# Designing a nanobody against a hemerythrin-like protein

Target, a hemerythrin-like domain-containing protein from Intrasporangiaceae: MDEDFRTHLEHVSAARAELGDSMRALQDALALPLGLPVWGRRVRAALTELAHDLREHVELTESPGGLYADIGATAPRLASGVDAQLADHVFFVDEVERLLQERDDGIPRAGLGQHREELTALLWRGGGPPAWVGPDLRGL

Starting nanobody (VHH): QVQLQESGGGLVQAGGSLRLSCAASGNILIINAMGWYRQAPGKEREFVAAIVGPDLTAYADSVKGRFTISRDNAKNTVYLQMNSLKPEDTAVYYCASGSPEYWGQGTQVTVSS

Here is the predicted structure of the unmutated complex.
Amino acid sequence: MDEDFRTHLEHVSAARAELGDSMRALQDALALPLGLPVWGRRVRAALTELAHDLREHVELTESPGGLYADIGATAPRLASGVDAQLADHVFFVDEVERLLQERDDGIPRAGLGQHREELTALLWRGGGPPAWVGPDLRGL
Amino acid sequence: QVQLQESGGGLVQAGGSLRLSCAASGNILIINAMGWYRQAPGKEREFVAAIVGPDLTAYADSVKGRFTISRDNAKNTVYLQMNSLKPEDTAVYYCASGSPEYWGQGTQVTVSS
């Protein structure tokens, strides 16, 4: 494995750790009692951070100079795993952005509060490496 | 450190039921969510069900209405009640915590037609 590809793996790994941190923050917020006045603000803040980290992960993996392009050039046997991750990225980005568009002002707990189960399912569907971060690259 | 131990797997005929258990031990006060994943032969691991806090539950679409997740806080145990089992439910079922992330060793569930 050449040094440029290894450097990409290290950058993606760091971004994956940040994404994991924001996923944990969202789960911690979802675990708060729904009746707490801060529930909606904490969940929205965590979901906003997750959206940011997800976009960074997508940039590092899907950009023309990113990890998936390097995999296509250097390890074509992983191509089907990359295709699956591209589809997962579209789904997760679309769902996170859709949920962030829920109105929170004026109806704090009705907005994201009505989506508690969907947010939990989304988070757990994305849980466990490498669901959100690409193919398992430890064998390279 | 947290240790998760699954039990309750086995062989059952289609249409039958099984109840899986996941007992947590160690520094369990840092866990805020627990749940189940499964992995069928030749497939990627997939989410099945989770419970967050006292009563927030979530399910994969493929199991909604058939599976129920619950917990017994006194025993630090999470259960997965699996009803109306189908051959497609055949998999190794893994218990996991959600934050921080710990995994059990898995328990085999086999549903025969």
């Amino acid at each position: 494995m050449d040094e440029d590809f290894r450097t990409h793996l290290e950058h993606v790994s760091a971004a994956r750790a940040e994404l994991g941190d924001s996923m944990r923050a969202l789960q911690d917020a979802l675990a708060l009692p729904l009746g707490l006045p801060v529930w909606g603000r904490r969940v929205r803040a965590a979901l906003t951070e997750l959206a940011h980290d997800l976009r960074e992960h997508v940039e590092l993996t899907e950009s023309p100079g990113g990890l998936y392009a390097d995999i296509g050039a250097t390890a074509p046997r992983l191509a089907s795993g990359v295709d699956a991750q591209l589809a997962d990225h579209v789904f997760f980005v679309d769902e996170v952005e859709r949920l962030l568009q829920e109105r929170d002002d004026g109806i704090p707990r009705a907005g994201l509060g009505q989506h508690r189960e969907e947010l939990t399912a989304l988070l757990w569907r994305g849980g466990g490496p490498p669901a959100w971060v690409g193919p398992d690259l430890r064998g390279l | 450190q947290v240790q998760l131990q699954e039990s309750g797997g086995g062989l059952v005929q289609a249409g039958g039921s099984l109840r899986l258990s996941c007992a947590a031990s160690g520094n369990i006060l840092i866990i805020n969510a627990m749940g189940w994943y499964r992995q069928a032969p030749g497939k990627e691991r997939e989410f099945v069900a989770a419970i967050v806090g006292p009563d927030l539950t979530a399910y994969a679409d493929s199991v909604k209405g058939r599976f129920t997740i619950s917990r017994d806080n006194a025993k630090n145990t999470v259960y997965l009640q699996m009803n109306s089992l189908k051959p497609e439910d055949t998999a190794v079922y893994y218990c996991a915590s959600g934050s921080p992330e710990y995994w059990g060793q898995g328990t085999q569930v086999t549903v025969s037609s």

The site was mostly helical. At the start, binder Ala33, Tyr37, Phe47 and Ala50 surrounded target Trp124, while Leu56 and Ala58 in the binder's CDR2 loop covered a patch including target Leu30, Arg116 and Thr120. Numbering is sequential along each chain and follows no antibody scheme.

Nothing was measured in a lab: every structure and outcome was a computed prediction. A script chose the mutations, and each trial was built on and compared with the best design so far, the incumbent.

## CDR2 and CDR3 against the helices

Trial 1 combined P54G, L56N and S99Y, and predicted affinity rose. Binder Leu56 had rested against target Leu30, Arg116 and Glu117. Asn56 stayed against Arg116 and hydrogen-bonded to Thr120 and the Leu30 backbone, polar groups well suited to an amide. In CDR3, Ser99 had only grazed target Arg24, whereas the broad Tyr99 ring covered Met23, Arg24 and Gln27. Binder Gly54 brushed target Ala31, binder Lys64 gained a salt bridge to target Glu117, and binder Phe47 left target Arg125. No mutation could be credited alone, and all three were carried forward.

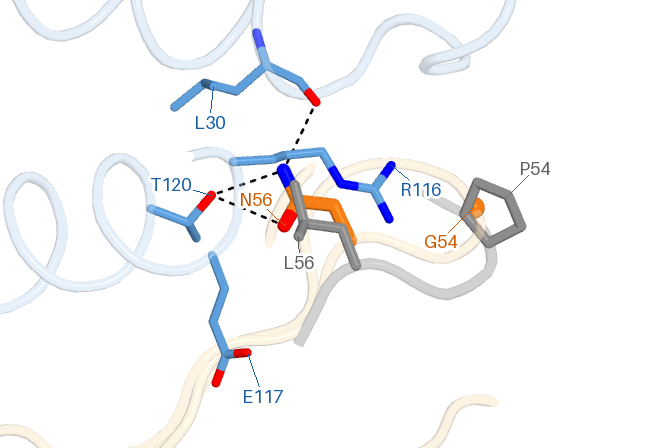
L56N and P54G beside target Leu30, Arg116, Glu117 and Thr120, with old side chains gray, new ones orange and target residues blue. In every panel, a dashed line is a polar contact in that particular model; the discussion ignores those that don't recur across predictions.

Trial 2, with D55G, Y99N and E101Q, ranked far worse and could not be placed reliably on the target. It removed binder Asp55, which had formed a salt bridge with target Arg116, along with the Tyr99 ring. Either loss may have mattered, while binder Glu101 had made only faint contact.

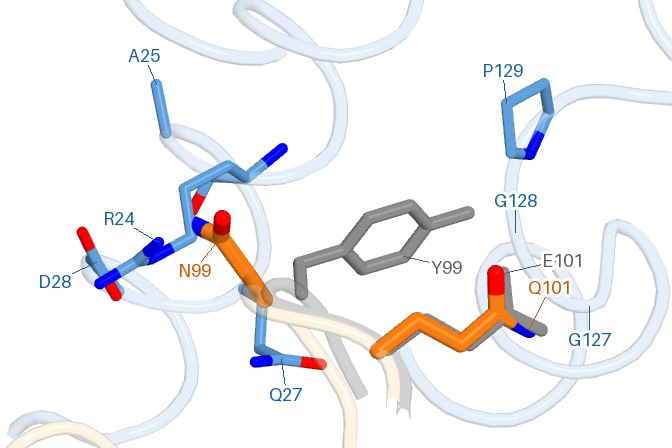
Y99N and E101Q laid onto the incumbent's pose, near target Arg24, Gln27 and Pro129.

## Around target Trp124 and the adjoining loop

In trial 3, I30V and A33R came out far behind in the prediction. Binder Ala33 had nestled against target Gln27 and Trp124. Arg33 kept Gln27 and formed a salt bridge with target Asp28, but left Trp124, and binder Asn32 lost its hydrogen bond to Asp28. Neither residue at binder position 30 made lasting contact.

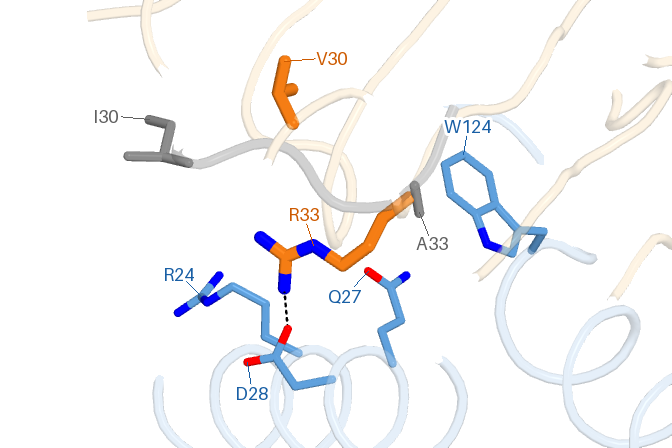
A33R and I30V with target Arg24, Gln27, Asp28 and Trp124.

Trial 4 paired I30V with S97L and was predicted to be neutral, so the incumbent stayed. Binder position 97 lost its faint contact with target Trp124, while binder Pro100 settled against target Gly127. Tolerance of Val30 here suggested that the long, charged Arg33 had caused the previous setback.

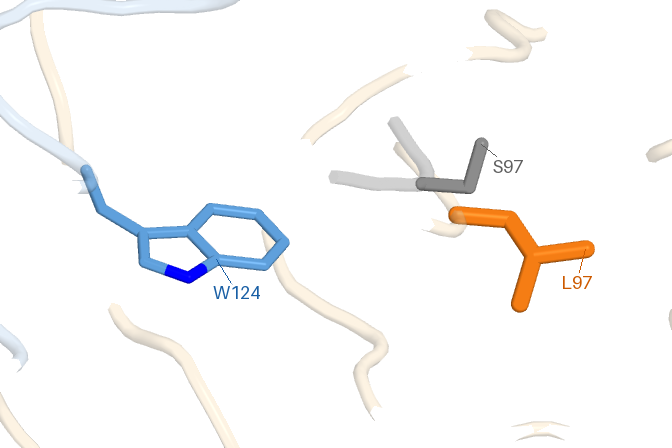
S97L beside target Trp124.

With G35T, T57S and Y59W in trial 5, predicted affinity fell sharply, and no dependable complex emerged. Binder Gly35 had just reached target Trp124, and binder Thr57 and Tyr59 had skimmed target Glu117. A side chain at position 35 may have crowded the tryptophan, but such light contacts did not settle the cause.

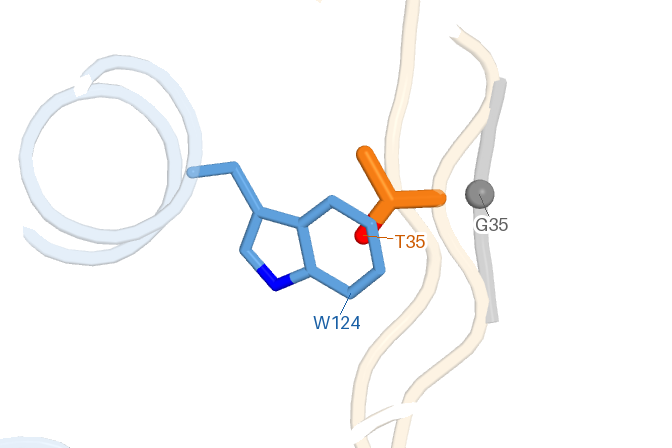
G35T laid onto the incumbent's pose, beside target Trp124.

Trial 6 introduced G98N and E101Q and came out ahead in the prediction. Binder Asn98 kept the glycine's backbone hydrogen bond to target Gln27 and added contact with Trp124 and Pro129. Binder Glu101 had hovered at the edge of the target's Gly127–Pro129 stretch; Gln101 hydrogen-bonded to the Gly127 backbone and lay against Pro129. Unlike a carboxylate, an amide can donate a hydrogen bond to a backbone carbonyl, which may have helped. Both mutations joined the incumbent, their separate effects unknown.

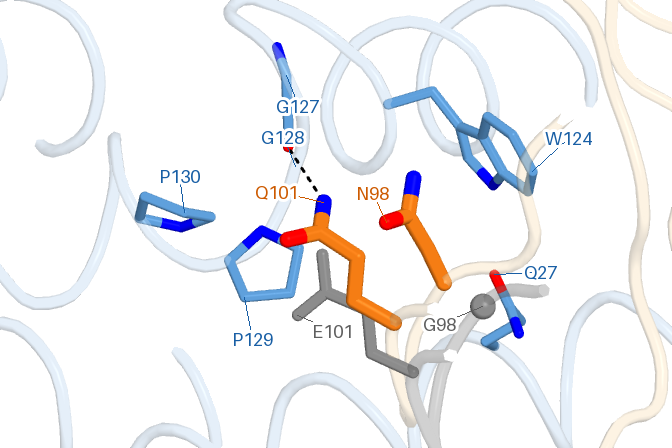
G98N and E101Q with target Gln27, Trp124, Gly127 and Pro129.

## The Arg116 and Gly127 flanks of the target

Trial 7, D55K with A58I, was predicted to be strongly deleterious. Reversing the charge at binder position 55 removed the salt bridge to target Arg116, and the bulkier Ile58 met target Ala121 where Ala58 had met Thr120. The nanobody shifted, losing its Asn56 hydrogen bond to target Leu30 and the contacts of its Phe47 and Val52 with target Ala121 and Ala31. Repulsion and crowding were both plausible causes.

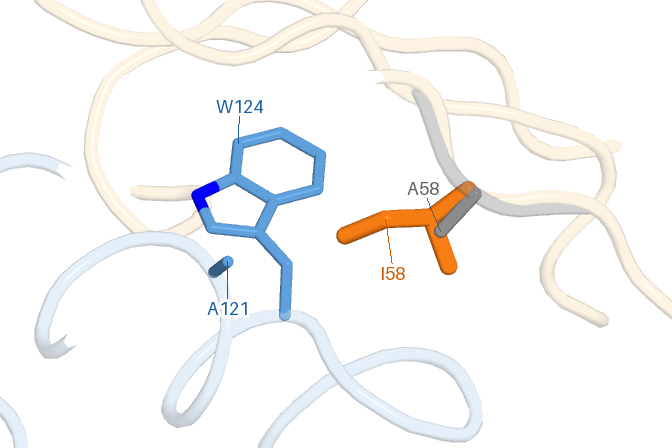
A58I near target Ala121 and Trp124, with the old binder laid onto the new pose.

S97T and P100L, in trial 8, left predicted affinity about level and were not kept. Binder Thr97 made no lasting contact, and Leu100 leaned on target Gly127 where proline had grazed Arg24. Binder Arg45 and Phe47 gained target Gly128 and Arg125, respectively. Losses apparently offset this: binder Asn32 and Asn98 stopped hydrogen-bonding to target Gln27, and the Lys64 salt bridge opened.

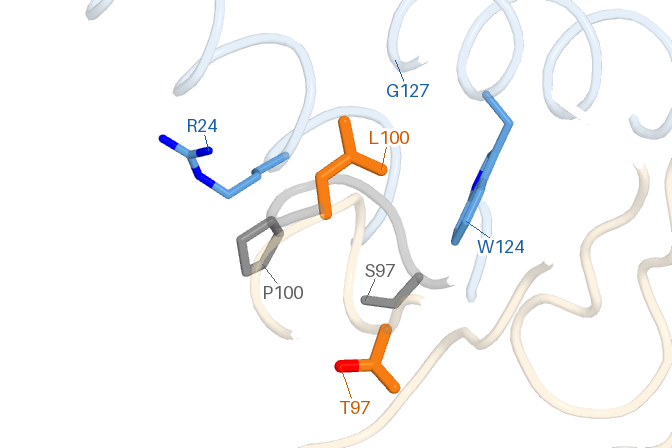
P100L and S97T with target Arg24, Trp124 and Gly127.

Trial 9 made I30S and D55G and ranked worse. Binder Ile30 had by then acquired a backbone hydrogen bond to target Arg24, which Ser30 lacked. The salt bridge to target Arg116 also went, as did the bond from binder Asn56 to target Leu30. Those two had vanished together in trial 7, suggesting that Asp55 helped position its neighbour.

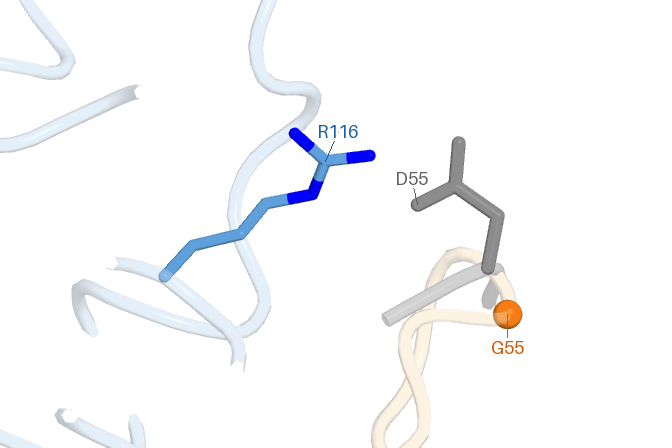
D55G beside target Arg116.

## The binder's CDR1 and CDR2 face

Predicted affinity fell steeply with G35I and N56T in trial 10, and the binding geometry was left uncertain. Binder Ile35 added bulk where glycine had adjoined target Trp124, while the shorter, branched Thr56 may have been unable to span target Leu30 and Thr120 as asparagine had.

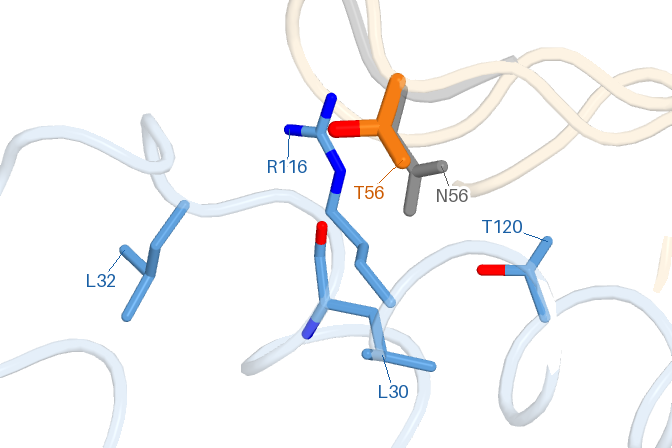
N56T laid onto the incumbent's pose, near target Leu30, Arg116 and Thr120.

Trial 11 brought together A33S, G53Y and A58T and ranked far worse, again without a trustworthy placement. Each enlarged a small binder residue: Ala33 against target Gln27 and Trp124, Gly53 near target Ala31, and Ala58 against target Thr120. This face may have had little spare room.

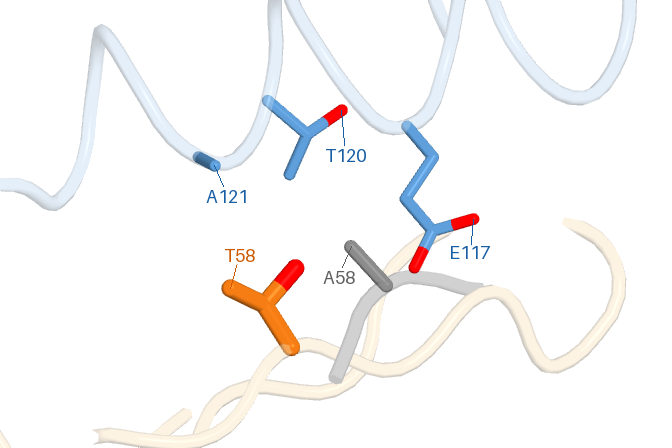
A58T with target Glu117, Thr120 and Ala121.

In trial 12, G35N and S97D were predicted to be highly deleterious. Binder Asn35 pressed against target Trp124 and hydrogen-bonded to it, while Asp97 lost the serine's slight contact. The nanobody moved, its Tyr37 lost both packing and a hydrogen bond with Trp124, and its Asn32 released target Gln27. The new contact seemed to displace more useful ones.

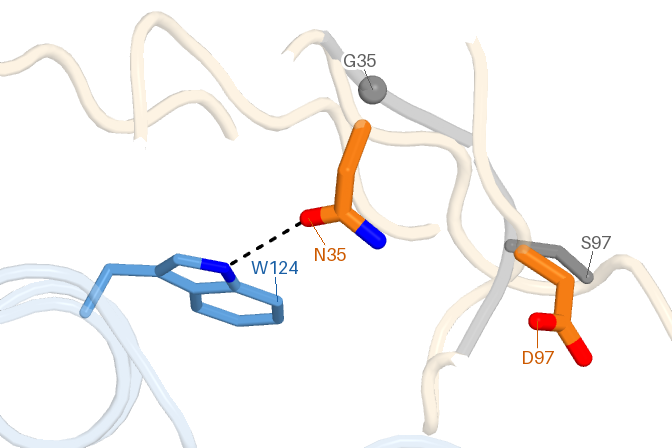
G35N and S97D beside target Trp124, with the old binder laid onto the new pose.

Trial 13, carrying A33E, G53L and N56H, came out far behind, with no reliable predicted arrangement. Possible causes were a charge replacing binder Ala33 against target Trp124, extra bulk near target Ala31, and a histidine unable to reproduce the Asn56 hydrogen bonds.

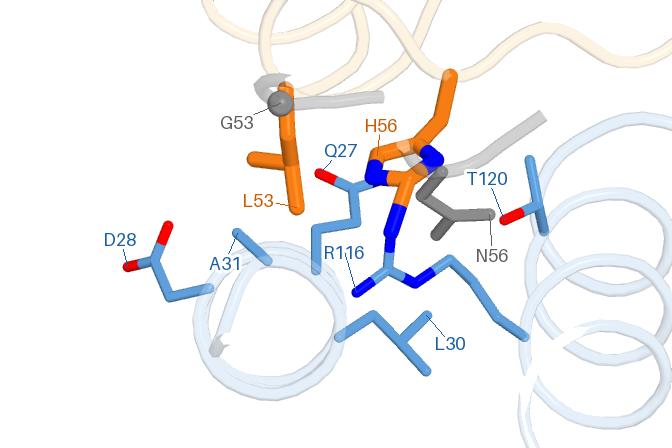
N56H and G53L with target Leu30, Ala31, Arg116 and Thr120.

## Contacts with target Gln27 and Arg116

A33S and Y99P ranked far worse in trial 14. Binder Pro99 retained contact with target Met23, Arg24 and Gln27, but lacked the tyrosine's reach to Leu123 and Pro129 and its hydrogen bond to the Leu123 backbone. Binder Ser33 kept the alanine's contacts and hydrogen-bonded to target Gln27, while binder Asn32 lost its bond there. Losing the ring was a plausible cost, though not separable from the serine's effect.

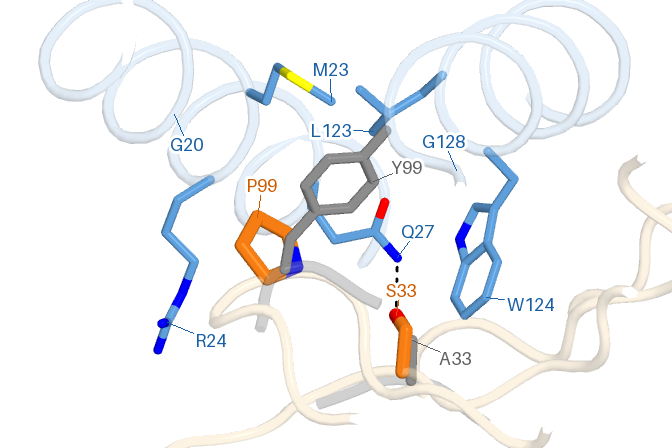
Y99P and A33S with target Met23, Arg24, Gln27, Leu123 and Trp124.

Trial 15 tested G54A, S97N and N98D, and predicted affinity fell. Binder Asp98 still hydrogen-bonded to target Gln27 but left Trp124 and Pro129, perhaps because a charge suited those nonpolar rings poorly. Binder positions 54 and 97 lost their marginal contacts, and Asn32 again let go of target Gln27.

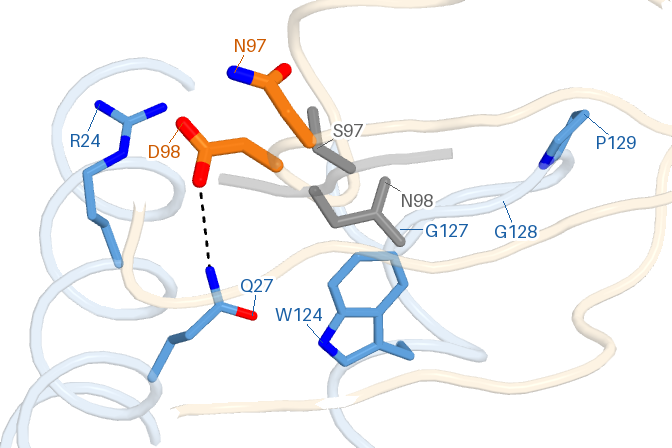
N98D and S97N with target Gln27, Trp124 and Pro129.

In trial 16, D55Q and N56E came out far behind in the prediction. The salt bridge to target Arg116 passed from binder position 55 to Glu56, but the hydrogen bonds to target Leu30 and Thr120 disappeared, and binder Phe47 left target Ala121. Relocating the charge pair apparently could not make up for these losses.

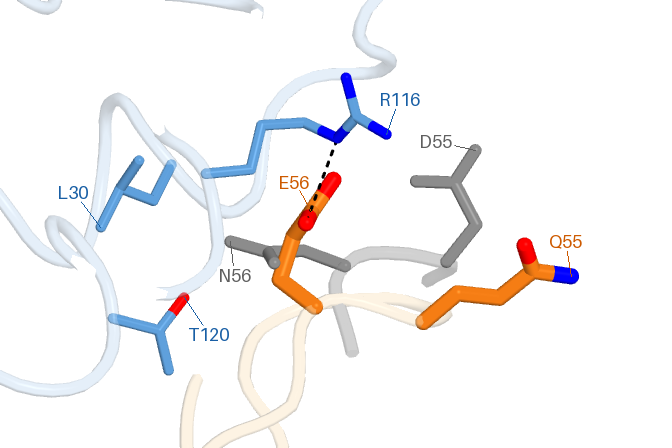
N56E and D55Q with target Leu30, Arg116 and Thr120.

## The whole interface

The best design came from trial 6 and carried P54G, L56N, G98N, S99Y and E101Q. It ranked far better than the start, with moderate confidence in its predicted interface.

Final sequence: QVQLQESGGGLVQAGGSLRLSCAASGNILIINAMGWYRQAPGKEREFVAAIVGGDNTAYADSVKGRFTISRDNAKNTVYLQMNSLKPEDTAVYYCASNYPQYWGQGTQVTVSS

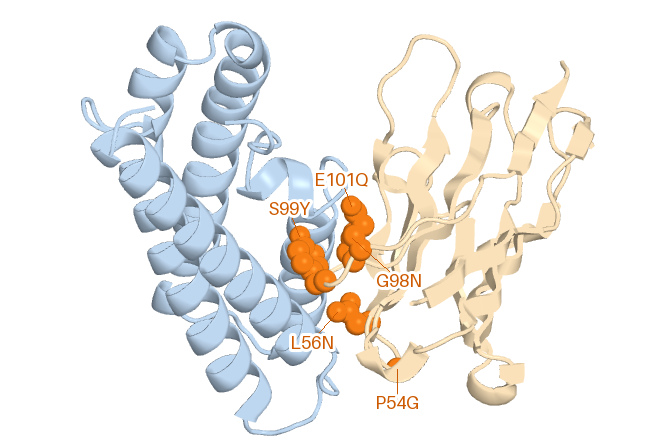
The final complex, with the target pale blue, the binder pale orange and side chains that differ from the start as orange spheres.

Because mutations came in groups, preferences at single positions remained inferences. The predictions favored enclosing target Trp124 with aromatic binder Tyr37 and Phe47 and small Ala33, Gly35 and Ala50. In CDR2 they favored an acid at 55 for target Arg116, beside asparagine at 56 for target Leu30 and Thr120. In CDR3 they favored a tyrosine at 99 reaching from target Met23 to Leu123, with neutral amides at 98 and 101 near target Pro129.

Leucine or threonine at binder position 97 and leucine at 100 were tolerated without predicted gain. The combinations to avoid were those that enlarged binder positions 33, 35, 53 or 58, removed the charge at 55, put an acid at 98, or replaced Asn56 or Tyr99, even when they offered a new salt bridge or hydrogen bond.